The target is a DUF1642 domain-containing protein from Paenibacillus.

Target sequence: MSNVDKGLAPKRPTIPAEVADAIEKARFSHWDNERIAYYVLNPDHTATGLAPLRSIPFDTLLSALINGYEREMTEEERTHAAIKREWINRDSRRHRNTYCDGFADGIEFVLGEVSMLIEGVNA

Starting minibinder: SEAEREFRERVEGFAGLIVFLRRLVEKGFISESVFRRLERLIEEVIASMSKERIIEEFERLKSQ

Computed backbone of the complex, before any changes:
């Protein structure tokens, strides 16, 4: 079986939120794709707040500039998702499992102590 | 006893949470300083449960 989807455009890449912010910042400053690419390919250049553009593979950046992109979850959003996933696992079993009840209670306690609100857990 | 087992299981649940939080630190999802604060608070909760449990067991033995 050969690669039967020749000719399909690649899907829009998911890029880190800080890279997406840097693209927007460059575009707000009227940088076109050529200028953005030039900046990335010439490491001697400096520009305030644009360093994240260099943190992903160049082919990925180029695809994002040409095809558009999706924003990857931020570190905070990933943290919230990881905590929620664990809580759901423990909460679903807590009525019949004291270990899971303690674990879920502990998660809820921690969230309260750090003032973190996660929809579906404590919001 | 069953009461002792249930208490140990509940404490183990809190301990499991500490292991989970450490994984979050290792992945960079929370900072080391935040983890240390949470660890201390969880340990204080466990200590409170242990003291309460000891008092309950003491009262039970006196009623025999």
């Amino acid at each position: 079986m050969s690669n039967v989807d020749k000719g399909l455009a690649p899907k829009r890449p998911t890029i880190p939120a800080e890279v997406a912010d840097a693209i927007e910042k460059a575009r707000f400053s009227h940088w076109d794709n050529e200028r953005i690419a030039y900046y990335v390919l010439n490491p001697d250049h400096t520009a305030t707040g644009l360093a994240p553009l260099r943190s992903i593979p160049f082919d990925t950046l180029l695809s994002a500039l040409i095809n558009g992109y999706e924003r990857e979850m931020t570190e905070e959003e990933r943290t919230h998702a990881a905590i929620k996933r664990e809580w759901i696992n423990r909460d679903s079993r807590r009525h019949r499992n004291t270990y899971c009840d303690g674990f879920a209670d502990g998660i809820e306690f921690v969230l309260g102590e750090v003032s973190m609100l996660i929809e579906g857990v404590n919001a | 006893s069953e009461a002792e087992r249930e208490f140990r299981e509940r404490v183990e649940g809190f301990a499991g949470l500490i292991v989970f939080l450490r994984r979050l630190v290792e992945k960079g999802f929370i900072s080391e300083s935040v983890f240390r604060r949470l660890e201390r608070l969880i340990e204080e909760v466990i200590a409170s449960m242990s003291k309460e449990r000891i008092i309950e067991e003491f009262e039970r033995l006196k009623s025999q």

All structures and binding changes described here are computed predictions, with no measurement to confirm them.

With lysine in place of the binder's Leu17, the first design is a far poorer predicted binder than the start. The leucine, on the first helix, rests against the target's Phe103, Gly106 and Ile107, whereas the lysine variant cannot be placed reliably. Burying a charge in this nonpolar patch is probably too costly. The starting sequence remains the working design.

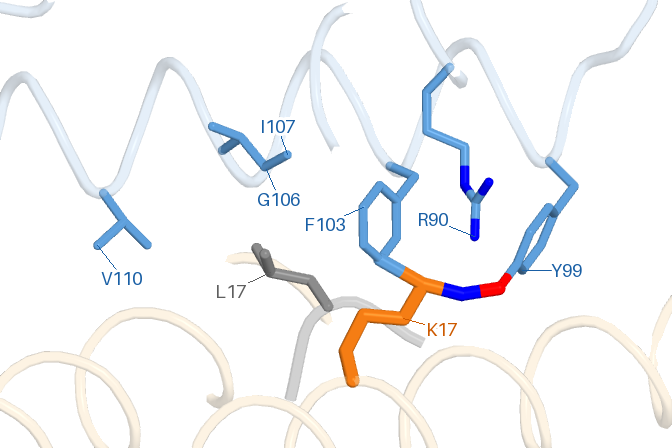
Lysine in place of Leu17, with the old side chain gray, the new one orange, and target residues including Phe103, Gly106 and Ile107 blue. Dashes in these pictures mark polar contacts in a single prediction; the text follows the consensus of the predictions, so the two can differ.

Glycine in place of Phe14 reduces predicted binding. This first-helix ring lies over the target's Gly102 and Gly106, and without it the binding mode becomes uncertain. Glycines a turn apart leave a shallow hollow on a helix, which a broad side chain can cover. A glycine on the binder presumably leaves that space empty.

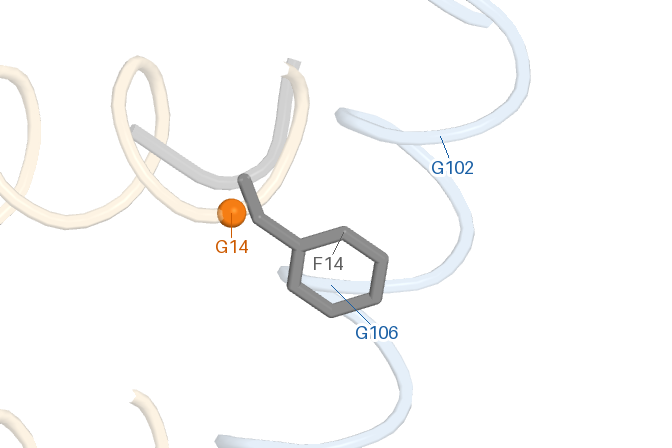
Glycine in place of Phe14, opposite the target's Gly102 and Gly106.

A design with isoleucine in place of Gly13 scores below the working design. Gly13, on the first helix, only grazes the target's Tyr99, Gly102 and Phe103. No dependable complex emerges for the isoleucine, but one reading is that glycine lets the helices approach closely and a branched side chain holds them apart.

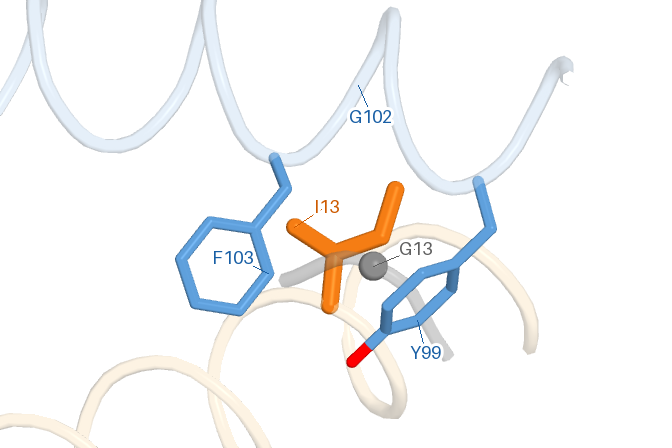
Isoleucine in place of Gly13, near the target's Tyr99, Gly102 and Phe103.

The next design has tyrosine in place of both Gly13 and Phe20, and tryptophan in place of Leu24. The modelled interaction gets much weaker. Before these first-helix swaps, Phe20 meets the target's Ile83, Glu86 and Phe103, and Leu24 also touches Ile83. Afterward, the binder has no well-defined position. Enlarging three residues along one face may overfill the interface, though their effects cannot be separated.

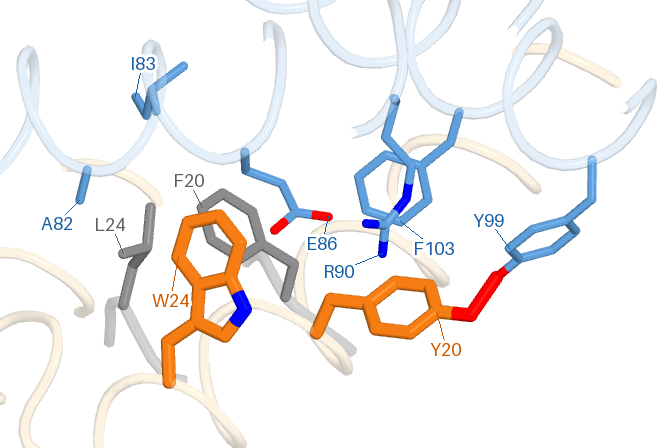
Tyrosine in place of Phe20 and tryptophan in place of Leu24, with target residues including Ile83, Glu86 and Phe103.

Combining tyrosine in place of Phe20, glutamate in place of Leu21 and phenylalanine in place of Leu41 gives a poorer predicted binder. Leu21 originally brushes the target's Val110, while Leu41, on the second helix, leans on the target's Phe109 and Glu113. The new contacts are too uncertain to interpret. The added hydroxyl, the charge near a nonpolar surface and the larger ring could each contribute.

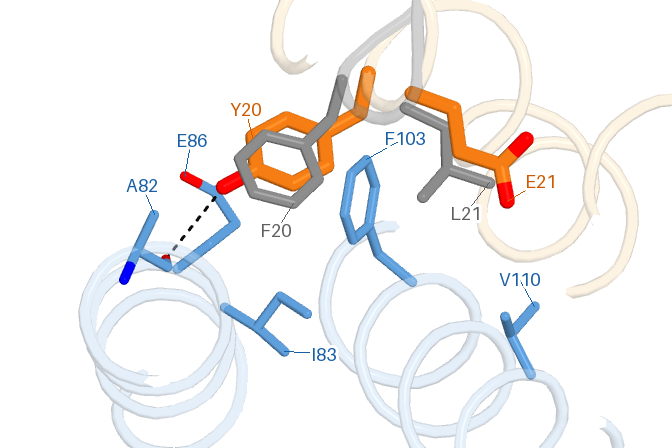
Tyrosine in place of Phe20 and glutamate in place of Leu21, with target residues including Ile83, Phe103 and Val110.

With tyrosine in place of Glu9, glutamate in place of Gly13 and tyrosine in place of Phe20, predicted binding is greatly reduced. Glu9 had rested on the target's Thr98, and the variant finds no convincing fit. A carboxylate in the apparently narrow space at position 13 is a plausible cause. All three designs containing Tyr20 lose ground, but none tests that swap alone.

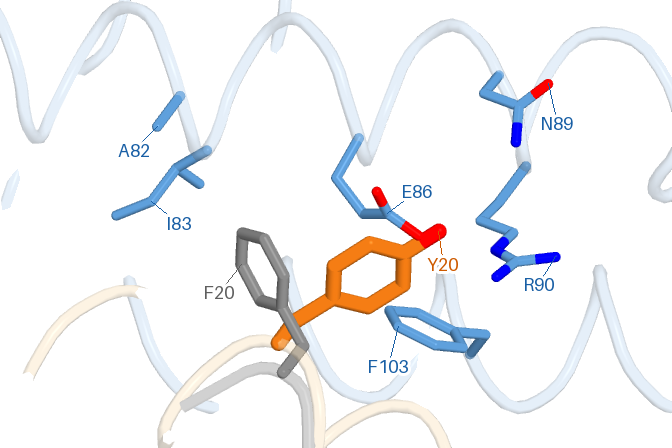
Tyrosine in place of Phe20, with the variant laid onto the earlier design's pose near the target's Ile83, Glu86 and Phe103.

Alanine in place of Glu6, leucine in place of Glu9 and glutamate in place of Phe29 leave predicted binding essentially unchanged. Ala6 hardly reaches the target's Thr98, which Glu6 had contacted, while Leu9 keeps its hold on that residue. In the binder's loop, Phe29's packing against the target's Arg78 and Thr79 gives way to a backbone hydrogen bond from Glu29 to Thr79.

Other contacts shift too. The binder's Leu24 and Ile30 pick up the target's Ala82 and Thr79 respectively, and its Ser31 makes a backbone hydrogen bond to the target's Glu75. Meanwhile, the target's Thr98 loses the binder's Arg10, and its Ile83 loses the binder's Phe20 and Leu24. Gains and losses may roughly cancel, and the swaps are not kept.

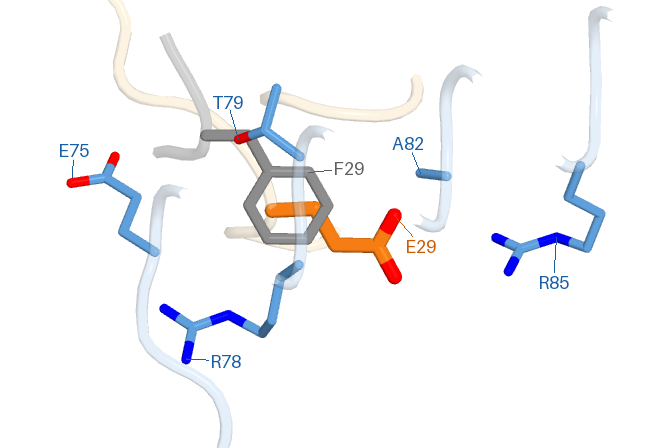
Glutamate in place of Phe29, with target residues including Glu75, Arg78 and Thr79.

Arginine in place of Gly16 weakens the modelled interaction. Like Gly13 a turn earlier, this glycine lies just within reach of the target's Tyr99 and Phe103. The arginine variant has no trustworthy placement, so it is only an inference that these rings leave too little room for a long, charged side chain.

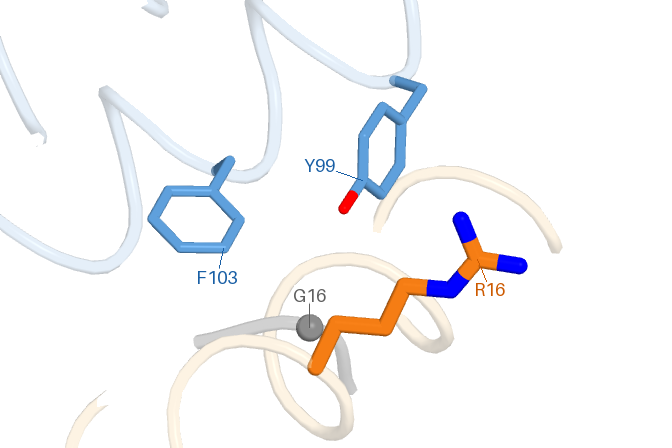
Arginine in place of Gly16, beside the target's Tyr99 and Phe103.

Tyrosine in place of Leu17 makes a poorer predicted binder. The leucine's fit against the target's Phe103, Gly106 and Ile107 is succeeded by no clear arrangement. The loss is smaller than with lysine, as might be expected if a mostly nonpolar ring suits the patch better than a charge does, yet remains too bulky or too polar at its tip.

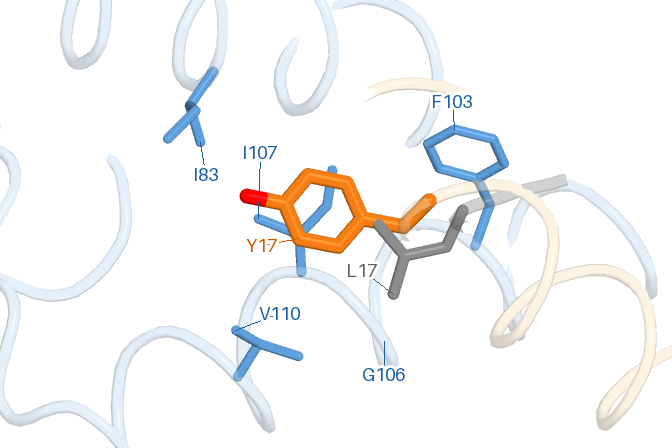
Tyrosine in place of Leu17, among target residues including Phe103, Gly106 and Ile107.

With asparagine in place of Phe14, predicted binding is reduced. The ring that covered the target's Gly102 and Gly106 is gone, and where the amide would sit is unresolved. Both this result and the glycine swap suggest that the hollow needs more nonpolar surface than a short residue supplies.

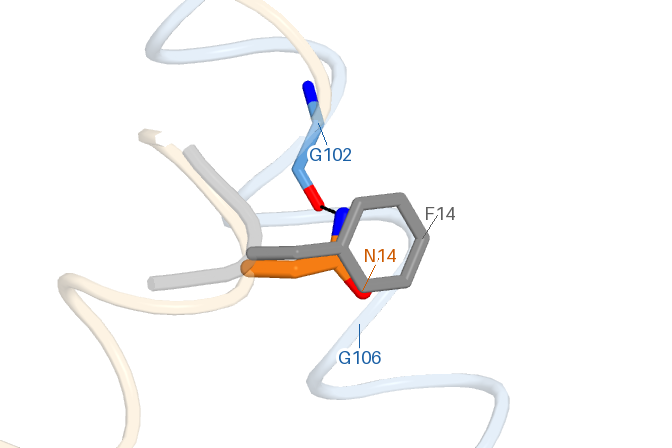
Asparagine in place of Phe14, facing the target's Gly102 and Gly106.

The design with valine in place of Leu21 scores below the working design. Leu21 makes only glancing contact with the target's Val110, and the valine variant cannot be positioned with confidence, so the contacts do not explain the result. Valine's lower preference for helices, or altered packing within the binder, might be responsible.

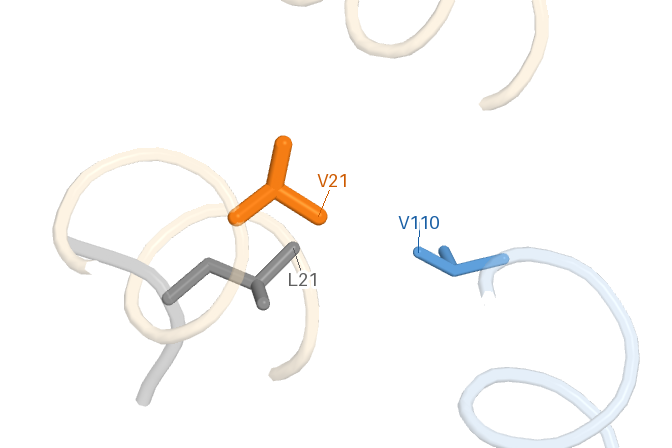
Valine in place of Leu21, near the target's Val110.

For tyrosine in place of Leu24, the modelled interaction gets weaker. The leucine sits against the target's Ile83, whereas the tyrosine yields no reliable complex. An aromatic ring may be too large here, a reading also compatible with the earlier design containing Trp24.

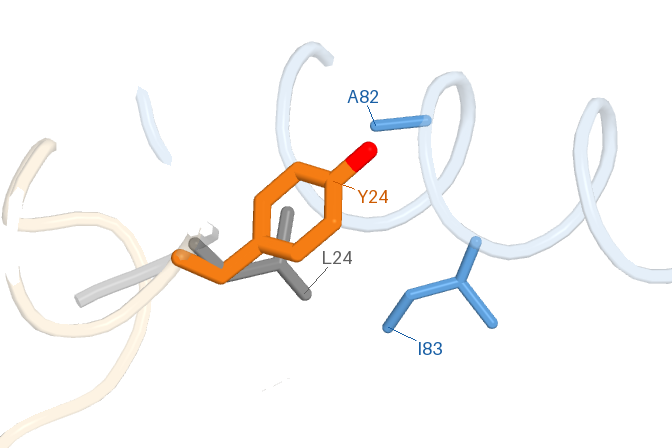
Tyrosine in place of Leu24, next to the target's Ala82 and Ile83.

Arginine in place of Leu17 sharply reduces predicted binding. As with lysine, defined packing against the target's Phe103, Gly106 and Ile107 gives way to an uncertain binding mode. The three swaps at this position point to a site that prefers a compact hydrocarbon side chain and is particularly intolerant of positive charge.

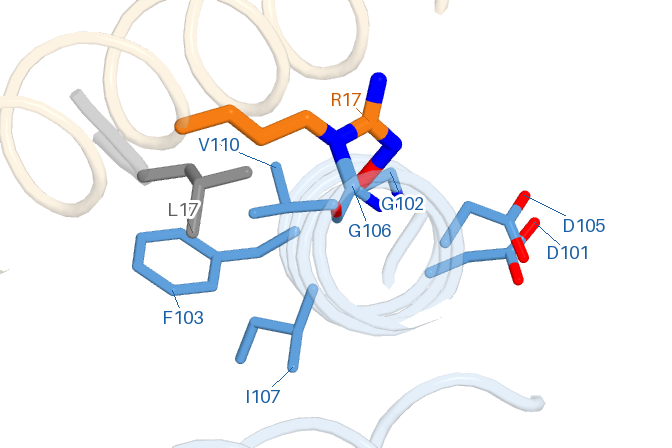
Arginine in place of Leu17, with target residues including Phe103, Gly106 and Ile107.

With lysine in place of Glu39, the design is a far better predicted binder. Neither residue at this second-helix position makes a lasting contact with the target, and elsewhere the binder's Arg10 ceases to rest on the target's Thr98. The contacts therefore do not account for the gain. Reversing the charge could improve long-range attraction to a target that is acidic overall, or stabilize the binder's own fold. The Lys39 variant becomes the working design.

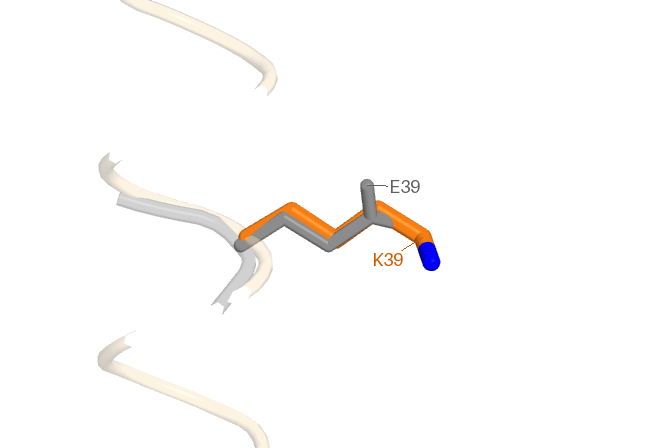
Lysine in place of Glu39, with no target residue close enough to be drawn.

On that background, isoleucine in place of Phe20 makes the modelled interaction much weaker. The phenylalanine spans the target's Ile83, Glu86 and Phe103, linking two helical stretches, while the isoleucine variant has no settled position. Since both side chains are hydrophobic, the ring's reach and flat shape probably matter. Phe20 stays.

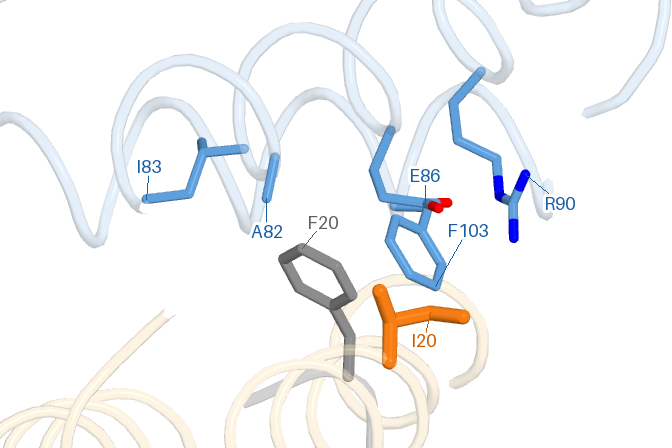
Isoleucine in place of Phe20, with target residues including Ile83, Glu86 and Phe103.

Aspartate in place of Phe29 improves predicted binding. In the working design, this loop phenylalanine lies against the target's Arg78, Thr79 and Ala82 and makes a backbone hydrogen bond to Thr79. Aspartate keeps only the hydrogen bond. The ring thus appears dispensable, although no new contact explains the improvement. Asp29 is carried forward with Lys39.

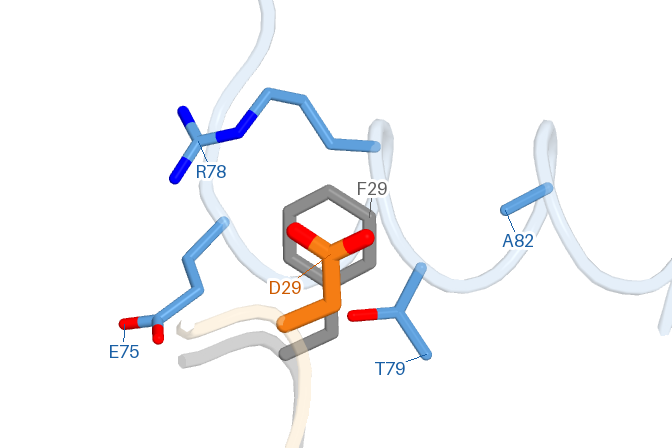
Aspartate in place of Phe29, near the target's Glu75, Arg78, Thr79 and Ala82.

A design with leucine in place of Asp29, arginine in place of Leu38 and lysine in place of Val45 scores above the working design. Leu29 retains the backbone hydrogen bond to the target's Thr79. On the second helix, Arg38 and Lys45 take over their predecessors' contacts with the target's Val110 and Phe109 respectively. The binder's Arg10 gains packing against the target's Asp105, while its Leu41 loses the target's Phe109.

Arginine and lysine have hydrocarbon stems that can lie on a nonpolar surface while their charged tips reach water, which may be possible here but not at position 17. No single swap can be credited, and all three enter the working design.

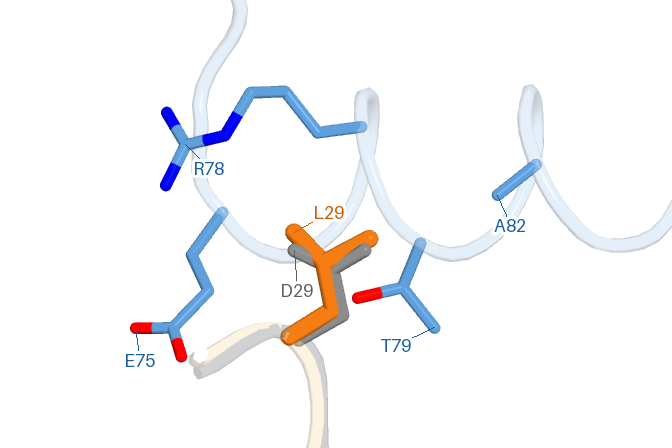
Leucine in place of Asp29, near the target's Glu75, Arg78, Thr79 and Ala82.

With valine in place of Leu29, predicted binding is about the same. Valine preserves the backbone hydrogen bond and adds packing against the target's Arg78 and Thr79. Elsewhere, the binder's Leu24 gains the target's Ala82 and its Phe20 loses the target's Ile83. Side-chain packing at this loop position again seems to count for little, and Leu29 is retained.

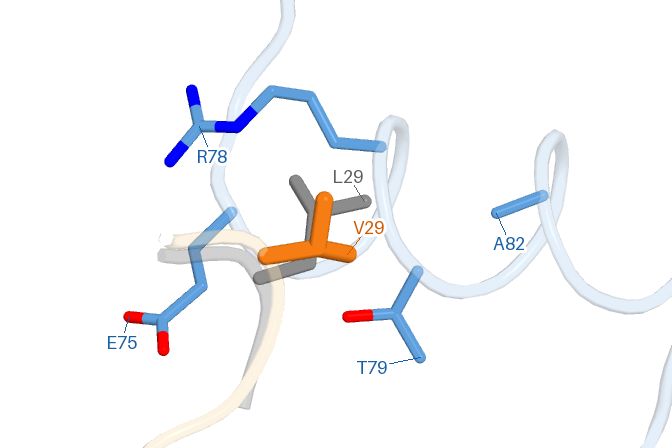
Valine in place of Leu29, near the target's Glu75, Arg78, Thr79 and Ala82.

The best design of the series, a far better predicted binder than the start, has leucine in place of Phe29, arginine in place of Leu38, lysine in place of Glu39 and lysine in place of Val45. Its interface is modelled with confidence.

Final sequence: SEAEREFRERVEGFAGLIVFLRRLVEKGLISESVFRRRKRLIEEKIASMSKERIIEEFERLKSQ

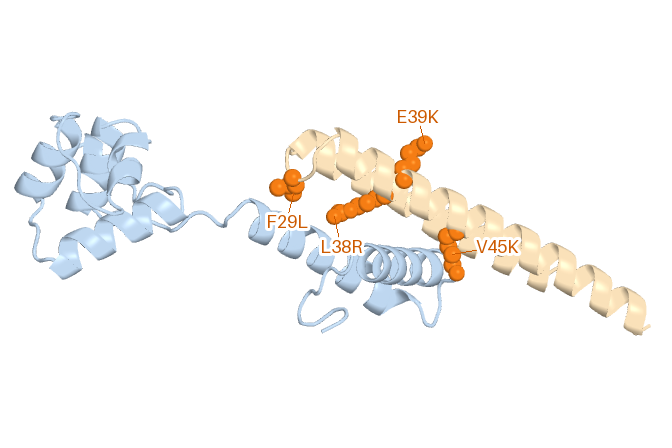
The whole final complex, with the target pale blue, the binder pale orange, and the side chains that differ from the start as orange spheres.

Against this target, the predictions favor a binder whose first helix presents a closely fitted nonpolar face. That means a broad ring at position 14 over the target's Gly102 and Gly106, leucine at 17 against its Phe103, Gly106 and Ile107, and phenylalanine at 20 across its Ile83, Glu86 and Phe103. Among the residues tried, glycine is preferred at 13 and 16, and leucine at 21 and 24. Alongside this face, the binder's Arg10 forms salt bridges with the target's Asp101 and Asp105, though no swap tests their worth.

The second helix covers the target's Phe109, Val110 and Glu113 through binder positions 38, 41, 42 and 45. Long, positively charged residues are accommodated at 38 and 45, and lysine is strongly favored over glutamate at 39, outside the contact surface. Loop position 29 accepts varied side chains while keeping a backbone hydrogen bond to the target's Thr79. What the predictions discourage is positive charge or extra bulk at 17, loss of the rings at 14 and 20, and filling the apparent gaps at the binder's Gly13 and Gly16.